# Fitting a minibinder to the sheet of a dihydroneopterin aldolase

How can a small helical protein hold on to a β-sheet that offers little grease? That was the problem at this site on 7,8-dihydroneopterin aldolase from Bacteroidia, where a few hydrophobic side chains lay among amides, hydroxyls and charges. Covering such polar groups strips away their water, so a binder generally has to offer them new partners.

The target sequence: MSTITLQNMKFHAYHGCLDFEKRDGNTFLVNLIMELDTEKAEISDKLEDTLNYQEVYDVVKREMEIPSNLIEHAARRILDALIENFPQILHLNLRLSKLNPPLGGDVESVSVVMRKNY

The starting minibinder, 81 residues long: GRAEARAELEEAVEQLIEDVDNGDISSLKGINAFFSLAGEYVTTFDEDARDQFYDILEIDENDMEAIRDEMEVLLELLEEQ

In silico complex, binder last:
């Protein structure tokens, strides 16, 4: 069992329901905790049996480039894509944060958190 | 080793609780600091502590009192394992 974390992956993206959000975008952070099944790689001694975190980042980036109206929807798309593409993940915790959300107040961020056990 | 890593985590959790109590940490900085601990230590937790850790990550990051209270619960669970 091992863990890979990708912390504070930063994106300028266009998720949101408001017209100016869709036009101008917002800054988002994505945070992942991934617990991995290392048994296959321990037995096989093959690099392809371990997680390639560059590929994980590329999947997240791809999904963040597709706008959603709701950050919950964007987060679900990322979660589903990671599950589909990386079967060695046993537990996935995903946090998607919109920084400085347009709430009319001084709010540092709003986040959704999703997790999946296999 | 594993005992040393867990002691280091418990000290970090205690420091985060103290920082919240003193008003020294913003909601985002607090939750991000707690999130970063997961990558080093979550595989050392028993099931109860692991569930508590992930439950803390689901708390509204703007509710630092709730996060702080549940970190106390995590600390108790770590001491019991």
């Amino acid at each position: 069992m091992s863990t890979i974390t990708l912390q504070n992956m930063k994106f300028h993206a266009y998720h949101g329901c408001l017209d100016f959000e869709k036009r101008d975008g917002n800054t988002f952070l994505v945070n992942l905790i991934m617990e991995l099944d290392t048994e296959k790689a321990e037995i096989s001694d093959k690099l392809e049996d371990t997680l390639n975190y560059q590929e994980v980042y590329d999947v997240v980036k791809r999904e963040m480039e597709i706008p959603s109206n709701l950050i919950e929807h964007a987060a679900r798309r990322i979660l589903d894509a990671l599950i589909e593409n990386f079967p060695q993940i046993l537990h996935l915790n995903l946090r998607l944060s919109k920084l400085n959300p347009p709430l009319g107040g001084d709010v540092e961020s709003v986040s959704v958190v999703m997790r999946k056990n296999y | 080793g594993r005992a040393e890593a867990r002691a280091e985590l418990e000290e970090a959790v205690e420091q985060l609780i103290e920082d919240v109590d003193n008003g020294d940490i913003s909601s985002l900085k607090g939750i991000n600091a707690f999130f970063s601990l997961a990558g080093e230590y979550v595989t050392t937790f028993d099931e109860d502590a692991r569930d508590q850790f992930y439950d803390i990550l689901e708390i509204d990051e703007n509710d630092m009192e709730a996060i702080r209270d549940e970190m106390e619960v995590l600390l108790e669970l770590l001491e019991e394992q």

Every structure and binding effect described here was computed, and none was measured.

At the start, the binder faced the sheet with helices 2 and 3 and their neighbouring loops. Each trial applied a pair of edits to the best design so far, which we will call the reference.

## Trial 1: R50S+E58D

Should R50S+E58D be adopted, the prediction ran, the target would be held far more weakly. On binder helix 3, R50 had formed a salt bridge with target E35 and a hydrogen bond with target H91, while binder E58 had rested on target V113 and paired with target R115. The variant could not be placed reliably. Shorter side chains may have fallen short of these partners, but the two effects could not be separated.

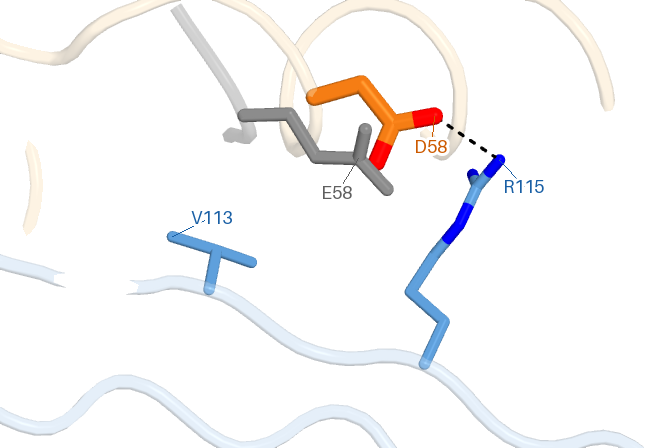
E58D beside target V113 and R115, with the old side chain gray, the new one orange and target residues blue. Dashes in these pictures mark polar contacts in a single prediction; the description keeps to bonds found in a majority of the models.

## Trial 2: S27I+E61Q

Following S27I+E61Q, predicted binding was greatly reduced. Binder S27, in helix 2, had only grazed target E108. Binder E61, in a loop, had made a salt bridge to target R95 and hydrogen bonds to target S109 and S111. Glutamine kept the shape without the charge, but with no dependable model of the complex, the cause remained open.

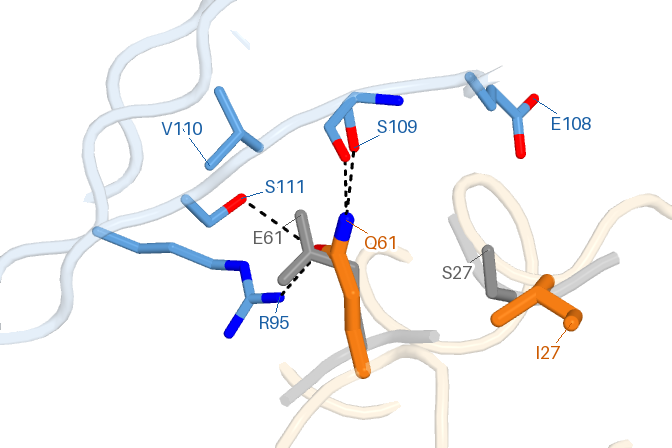
E61Q and S27I, with target R95, E108, S109 and S111.

## Trial 3: S36P+E61M

S36P+E61M was predicted to be about neutral for binding, and the reference stayed. Proline in binder helix 2 brushed target Q7, as serine had. Binder M61 gave up the salt bridge and hydrogen bonds, and only skimmed target R95, S109 and S111. So those polar links appeared dispensable, at least in this pairing.

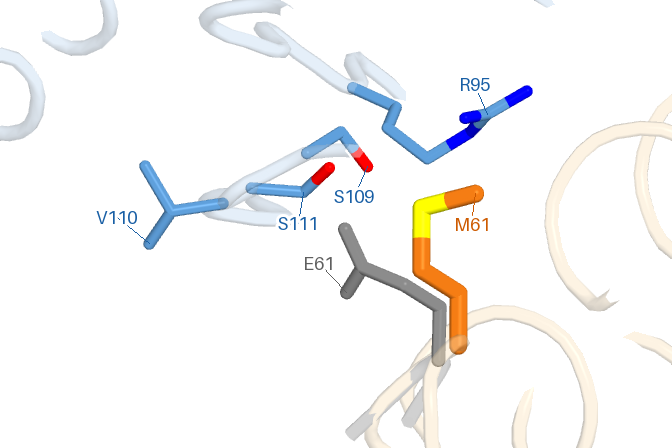
E61M, with target R95, S109 and S111.

## Trial 4: L28W+R50Q

The expected effect of L28W+R50Q was much weaker binding. Binder L28, in helix 2, had leaned on target E108 and made a backbone hydrogen bond to it. No convincing bound arrangement emerged. Tryptophan may have been too bulky, or the binder may have missed the charge that R50 had offered target E35.

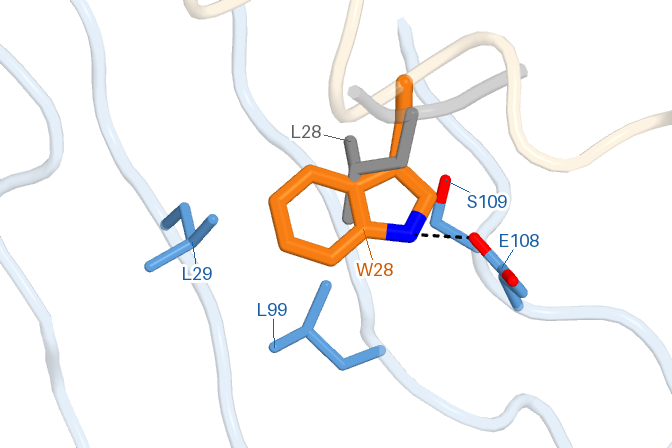
L28W, with target L29, L99, E108 and S109.

## Trial 5: S36K+Y54M

The modelled interaction between the target and the S36K+Y54M variant suffered badly. Binder S36 had been marginal, but consider Y54 in helix 3: it had lain against target I33, H91, N93 and R115 and hydrogen-bonded to target E35. Methionine offered neither ring nor hydroxyl, a plausible reason why the variant found no clear position.

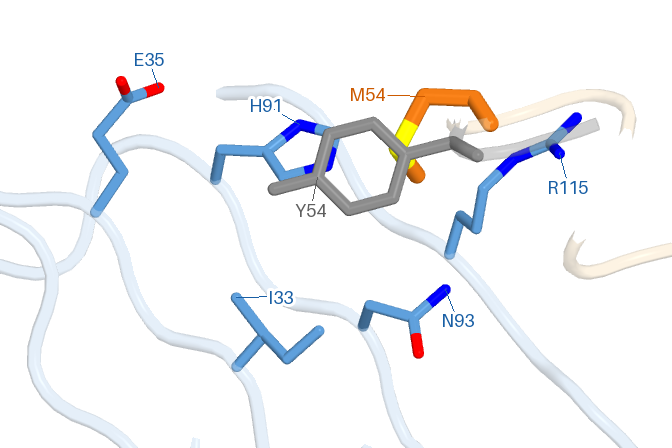
Y54M, with target I33, E35, H91, N93 and R115.

## Trial 6: A38F+D55E

For the A38F+D55E variant, computed binding was weaker than that of the reference. Binder A38, in helix 2, had sat against target I33, and binder D55, in helix 3, had paired with target R115. The new geometry was uncertain. A phenyl ring could have crowded a space that suited a methyl, or the longer acid could have misplaced its charge.

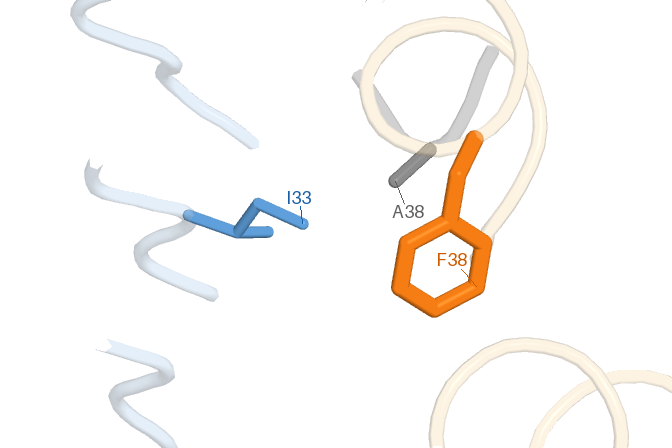
A38F beside target I33.

## Trial 7: Y54Q+N62S

Were Y54Q+N62S adopted, the target was expected to be held much more loosely. Binder N62, in a loop, had hydrogen-bonded to the backbone of target S109, and serine had less reach. Glutamine at binder position 54 could still form hydrogen bonds, but lacked the broad aromatic face. Either loss might have mattered, and no reliable complex was there to settle it.

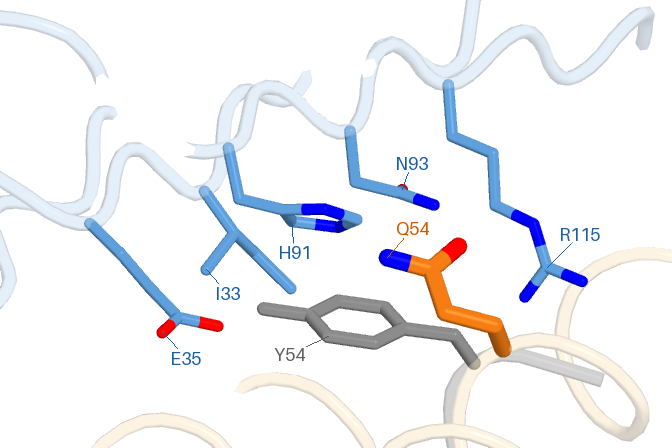
Y54Q laid onto the earlier design's pose, with target I33, E35, H91, N93 and R115.

## Trial 8: L57N+E61R

Following L57N+E61R, computed binding fell sharply. Binder L57, in helix 3, had made a backbone hydrogen bond to target R95, which asparagine could in principle keep, although it suits a helix less well. Arginine at binder position 61 may have been repelled by that same target arginine. Both ideas were inferences, since the variant's placement was unresolved.

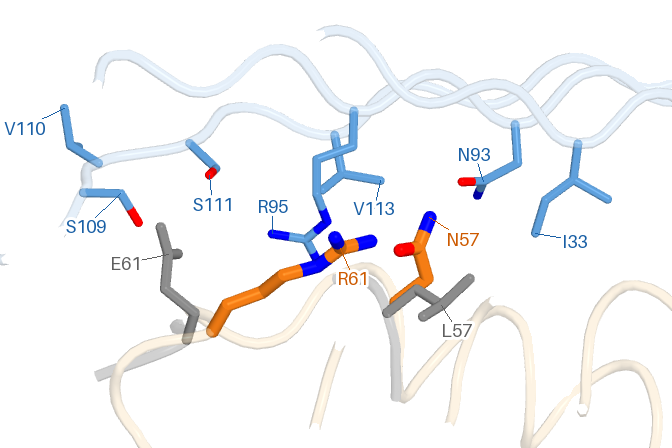
E61R and L57N laid onto the earlier design's pose, with target I33, R95, S109 and S111.

## Trial 9: S26K+E58A

S26K+E58A was predicted to be beneficial for binding, and the variant became the reference. In a binder loop, K26 lost serine's hydrogen bond to target E108 and found no steady partner. Binder A58 gave up the salt bridge to target R115 and only brushed target R95 and V113.

The gains lay elsewhere: binder Y54 now pressed against target E35, and binder I59 made a backbone hydrogen bond to target R95. Perhaps the small, helix-friendly alanine let helix 3 settle, although neither edit was tested alone.

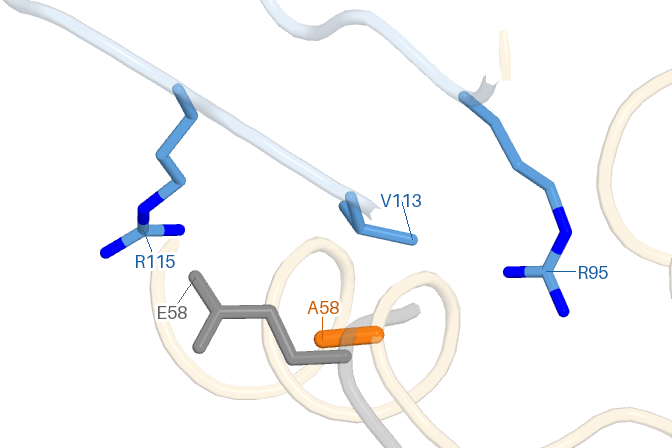
E58A, with target R95, V113 and R115.

## Trial 10: N32D+S36A

The predicted effect of N32D+S36A was weaker binding. In binder helix 2, D32 kept asparagine's backbone hydrogen bond to target Q7 and its hydrogen bond to target N8, and binder A36 still grazed target Q7. Farther off, binder L28 lost its backbone bond to target E108, and binder Y54 its packing against target E35. That suggested a small shift, which the local contacts did not explain.

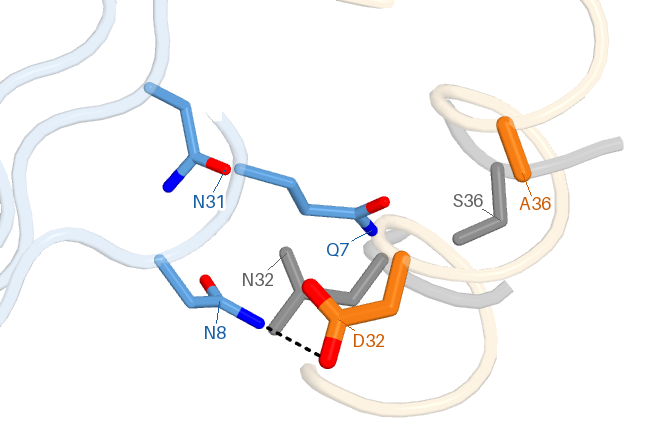
N32D and S36A, with target Q7, N8 and N31.

## Trial 11: N32D+F35I

The computed interaction between the target and the N32D+F35I variant suffered heavily. Binder F35, in helix 2, had spread across target T5, Q7, N31, L32 and I33. Isoleucine offered less surface, while aspartate put a charge one turn away. That combination may have unseated the helix, for the variant had no trustworthy fit.

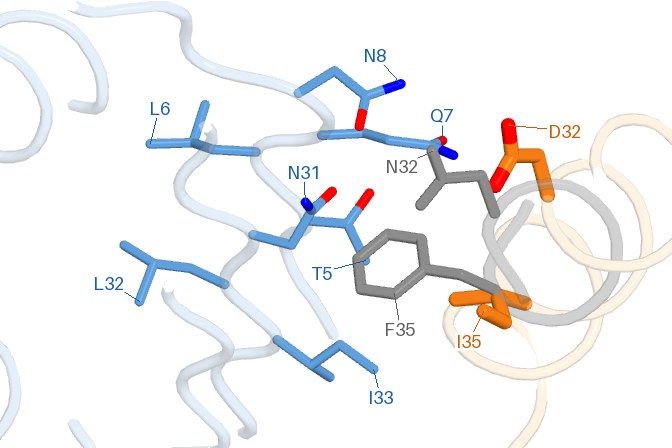
F35I and N32D laid onto the earlier design's pose, with target T5, Q7, N8, N31 and I33.

## Trial 12: G30L+F35I

For the G30L+F35I variant, predicted binding was stronger than that of the reference, and both edits were carried forward. Binder position 30, in helix 2, made no steady target contact before or after, while I35 lay against target Q7, N31 and I33. Binder K26 and S27 gained contacts with target E108, binder A38 replaced F53 against target I33, and binder I59 lost its bond to target R95.

Notice that F35I had now fared very differently with different partners. Replacing a flexible glycine may have steadied the helix, and keeping binder N32 may also have mattered.

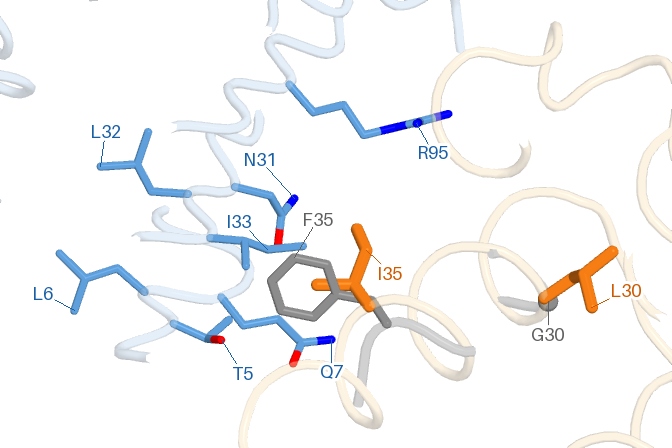
F35I and G30L, with target Q7, N31, I33 and R95.

## Trial 13: Y54R+A58D

Should Y54R+A58D be adopted, the modelling indicated, the target would be held far less tightly. Binder Y54 had nestled among target I33, E35, H91, N93 and R115, whereas binder A58 had scarcely met target V113. No credible complex formed. Arginine probably replaced the ring poorly, especially beside target R115, and aspartate may have weakened helix 3.

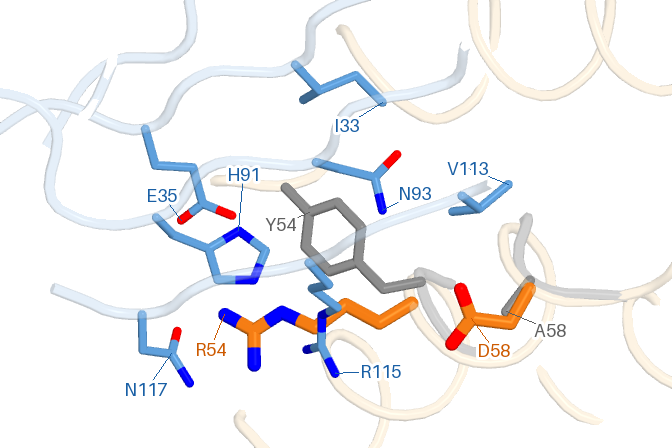
Y54R and A58D laid onto the earlier design's pose, with target E35, H91, V113 and R115.

## Trial 14: S36E+E61P

Following S36E+E61P, modelled binding was greatly reduced. Binder E36 still only skimmed target Q7. Binder P61 rested on target S111, without glutamate's polar links. Elsewhere, binder N32, T43 and F53 gained contacts with target R95, E35 and I33 respectively, while binder K26, I35 and A38 each lost some packing. Since methionine had been tolerated at position 61, proline's rigid backbone was one suspect, and the new charge at 36 another.

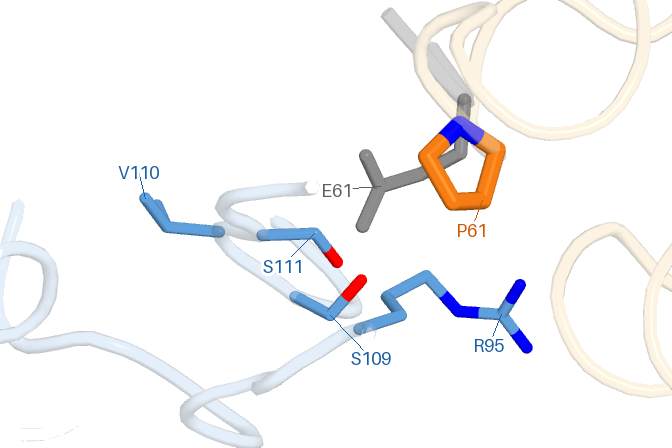
E61P, with target R95, S109 and S111.

## Trial 15: T43M+Y54L

T43M+Y54L was predicted to be severely detrimental to binding. Binder T43, in a loop, had touched target M1 and S2, and methionine added length there. Leucine at binder position 54 was hydrophobic, but had no flat ring and no hydroxyl for target E35. As with the earlier tyrosine replacements, the binder could not be confidently placed, suggesting that grease alone was not enough.

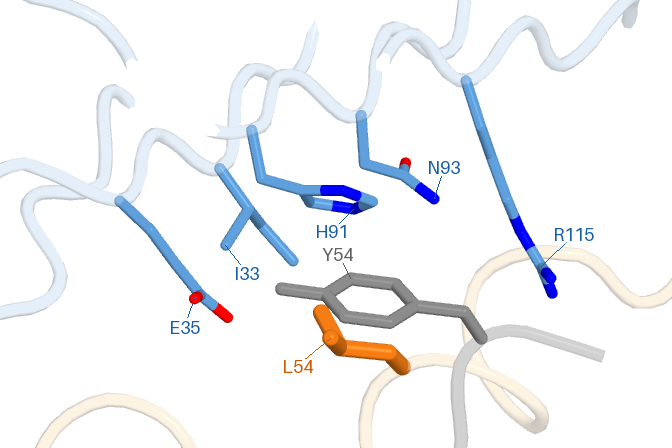
Y54L, with target I33, E35, H91, N93 and R115.

## Trial 16: E18A+S27P

The expected effect of E18A+S27P was stronger binding, and this variant took over as the reference. Binder position 18, in helix 1, had no lasting target contact in either form. Binder P27 surrendered serine's hydrogen bonds to target E108 and merely brushed it. The contacts did not explain the gain. Proline may have stiffened the start of helix 2, or alanine may have stabilized helix 1.

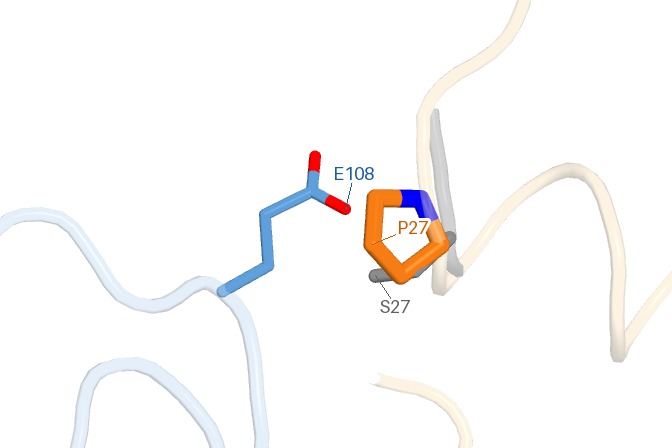
S27P beside target E108.

## Trial 17: R2L+E40Q

The predicted interaction with the target benefited from R2L+E40Q, and both edits were kept. Neither binder position, 2 in helix 1 or 40 in helix 2, touched the target steadily before or after. Yet binder T43 gained a hydrogen bond to target T3 and packing against target E35, leaving target S2. Binder L57 met target I33 as binder I35 and A38 left it. Removing the charges presumably acted indirectly.

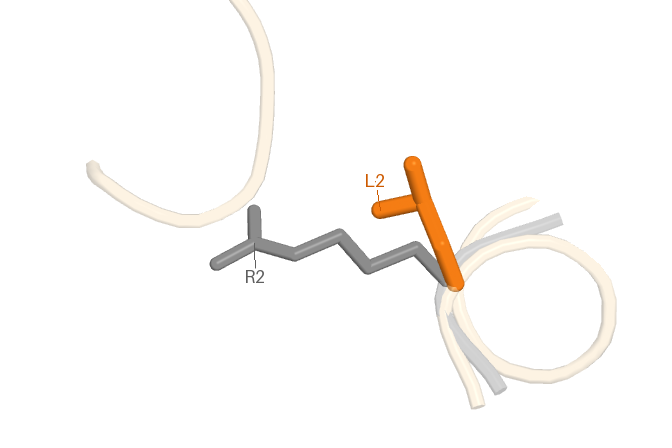
R2L, with no target residue close enough to be drawn.

## Trial 18: I35L+E61Y

For the I35L+E61Y variant, computed binding was far weaker than that of the reference. Binder I35 had rested against target Q7 and N31, and leucine moved the side chain's branch point. Tyrosine put a large ring where binder E61 had met target R95, S109 and S111. Either shape may have fitted poorly, but the modelled complex was too uncertain to tell.

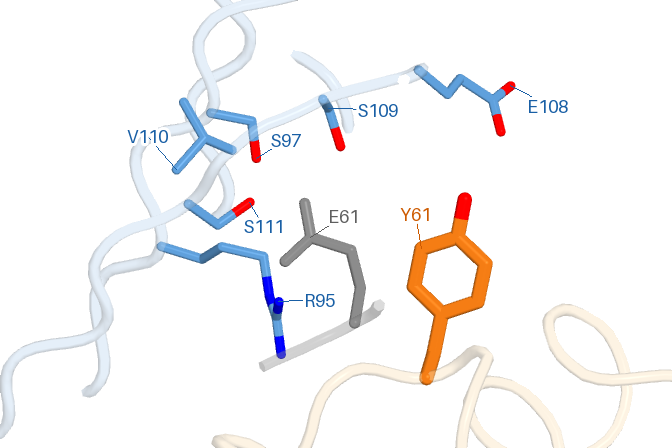
E61Y, with target R95, S97, E108, S109 and S111.

## S26K+E58A+G30L+F35I+E18A+S27P+R2L+E40Q together

The best design overall came from trial 17. It was predicted to bind far better than the start, through a confidently modelled interface.

Its sequence: GLAEARAELEEAVEQLIADVDNGDIKPLKLINAFISLAGQYVTTFDEDARDQFYDILAIDENDMEAIRDEMEVLLELLEEQ

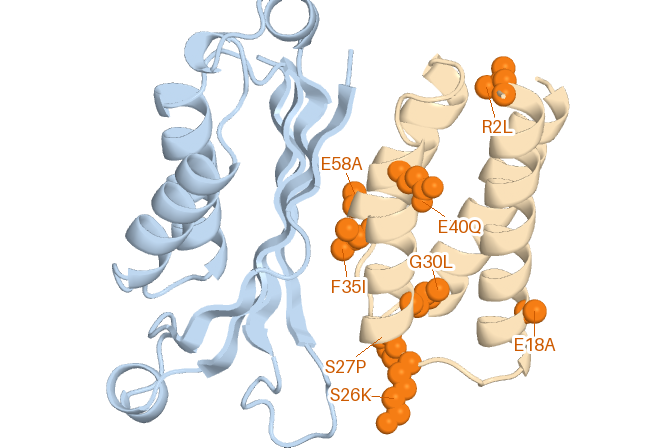
The whole final complex, with the target pale blue, the binder pale orange and side chains that differ from the start as orange spheres.

So what did this target want? Most consistently, the predictions favored tyrosine at binder position 54, packed against target H91, N93 and R115 and hydrogen-bonded to target E35, with binder R50 supplying that acid's countercharge. Every variant that replaced either fared far worse, though always with a second edit aboard. Nearby, binder L57 covered target I33, and binder L57 and I59 made backbone hydrogen bonds to target R95.

Along helix 2, the predictions favored medium-sized aliphatic side chains, with binder L28 on target E108, I31 on target R95, and I35 on target Q7 and N31, alongside a neutral binder N32. In the loops, binder V42 and T43 met target T3, K26 lay on target E108, and N62 bonded to the backbone of target S109. Glutamate suited binder position 61, although flexible methionine was tolerated.

The predictions disfavored pairs of edits that put large rings at binder positions 28, 38 or 61, aspartate at 32 or 58, or glutamine, arginine or proline at 61. They favored pairs that included alanine at 58, leucine at 30 or proline at 27, residues with little or no target contact that may have helped hold the contacting ones in place.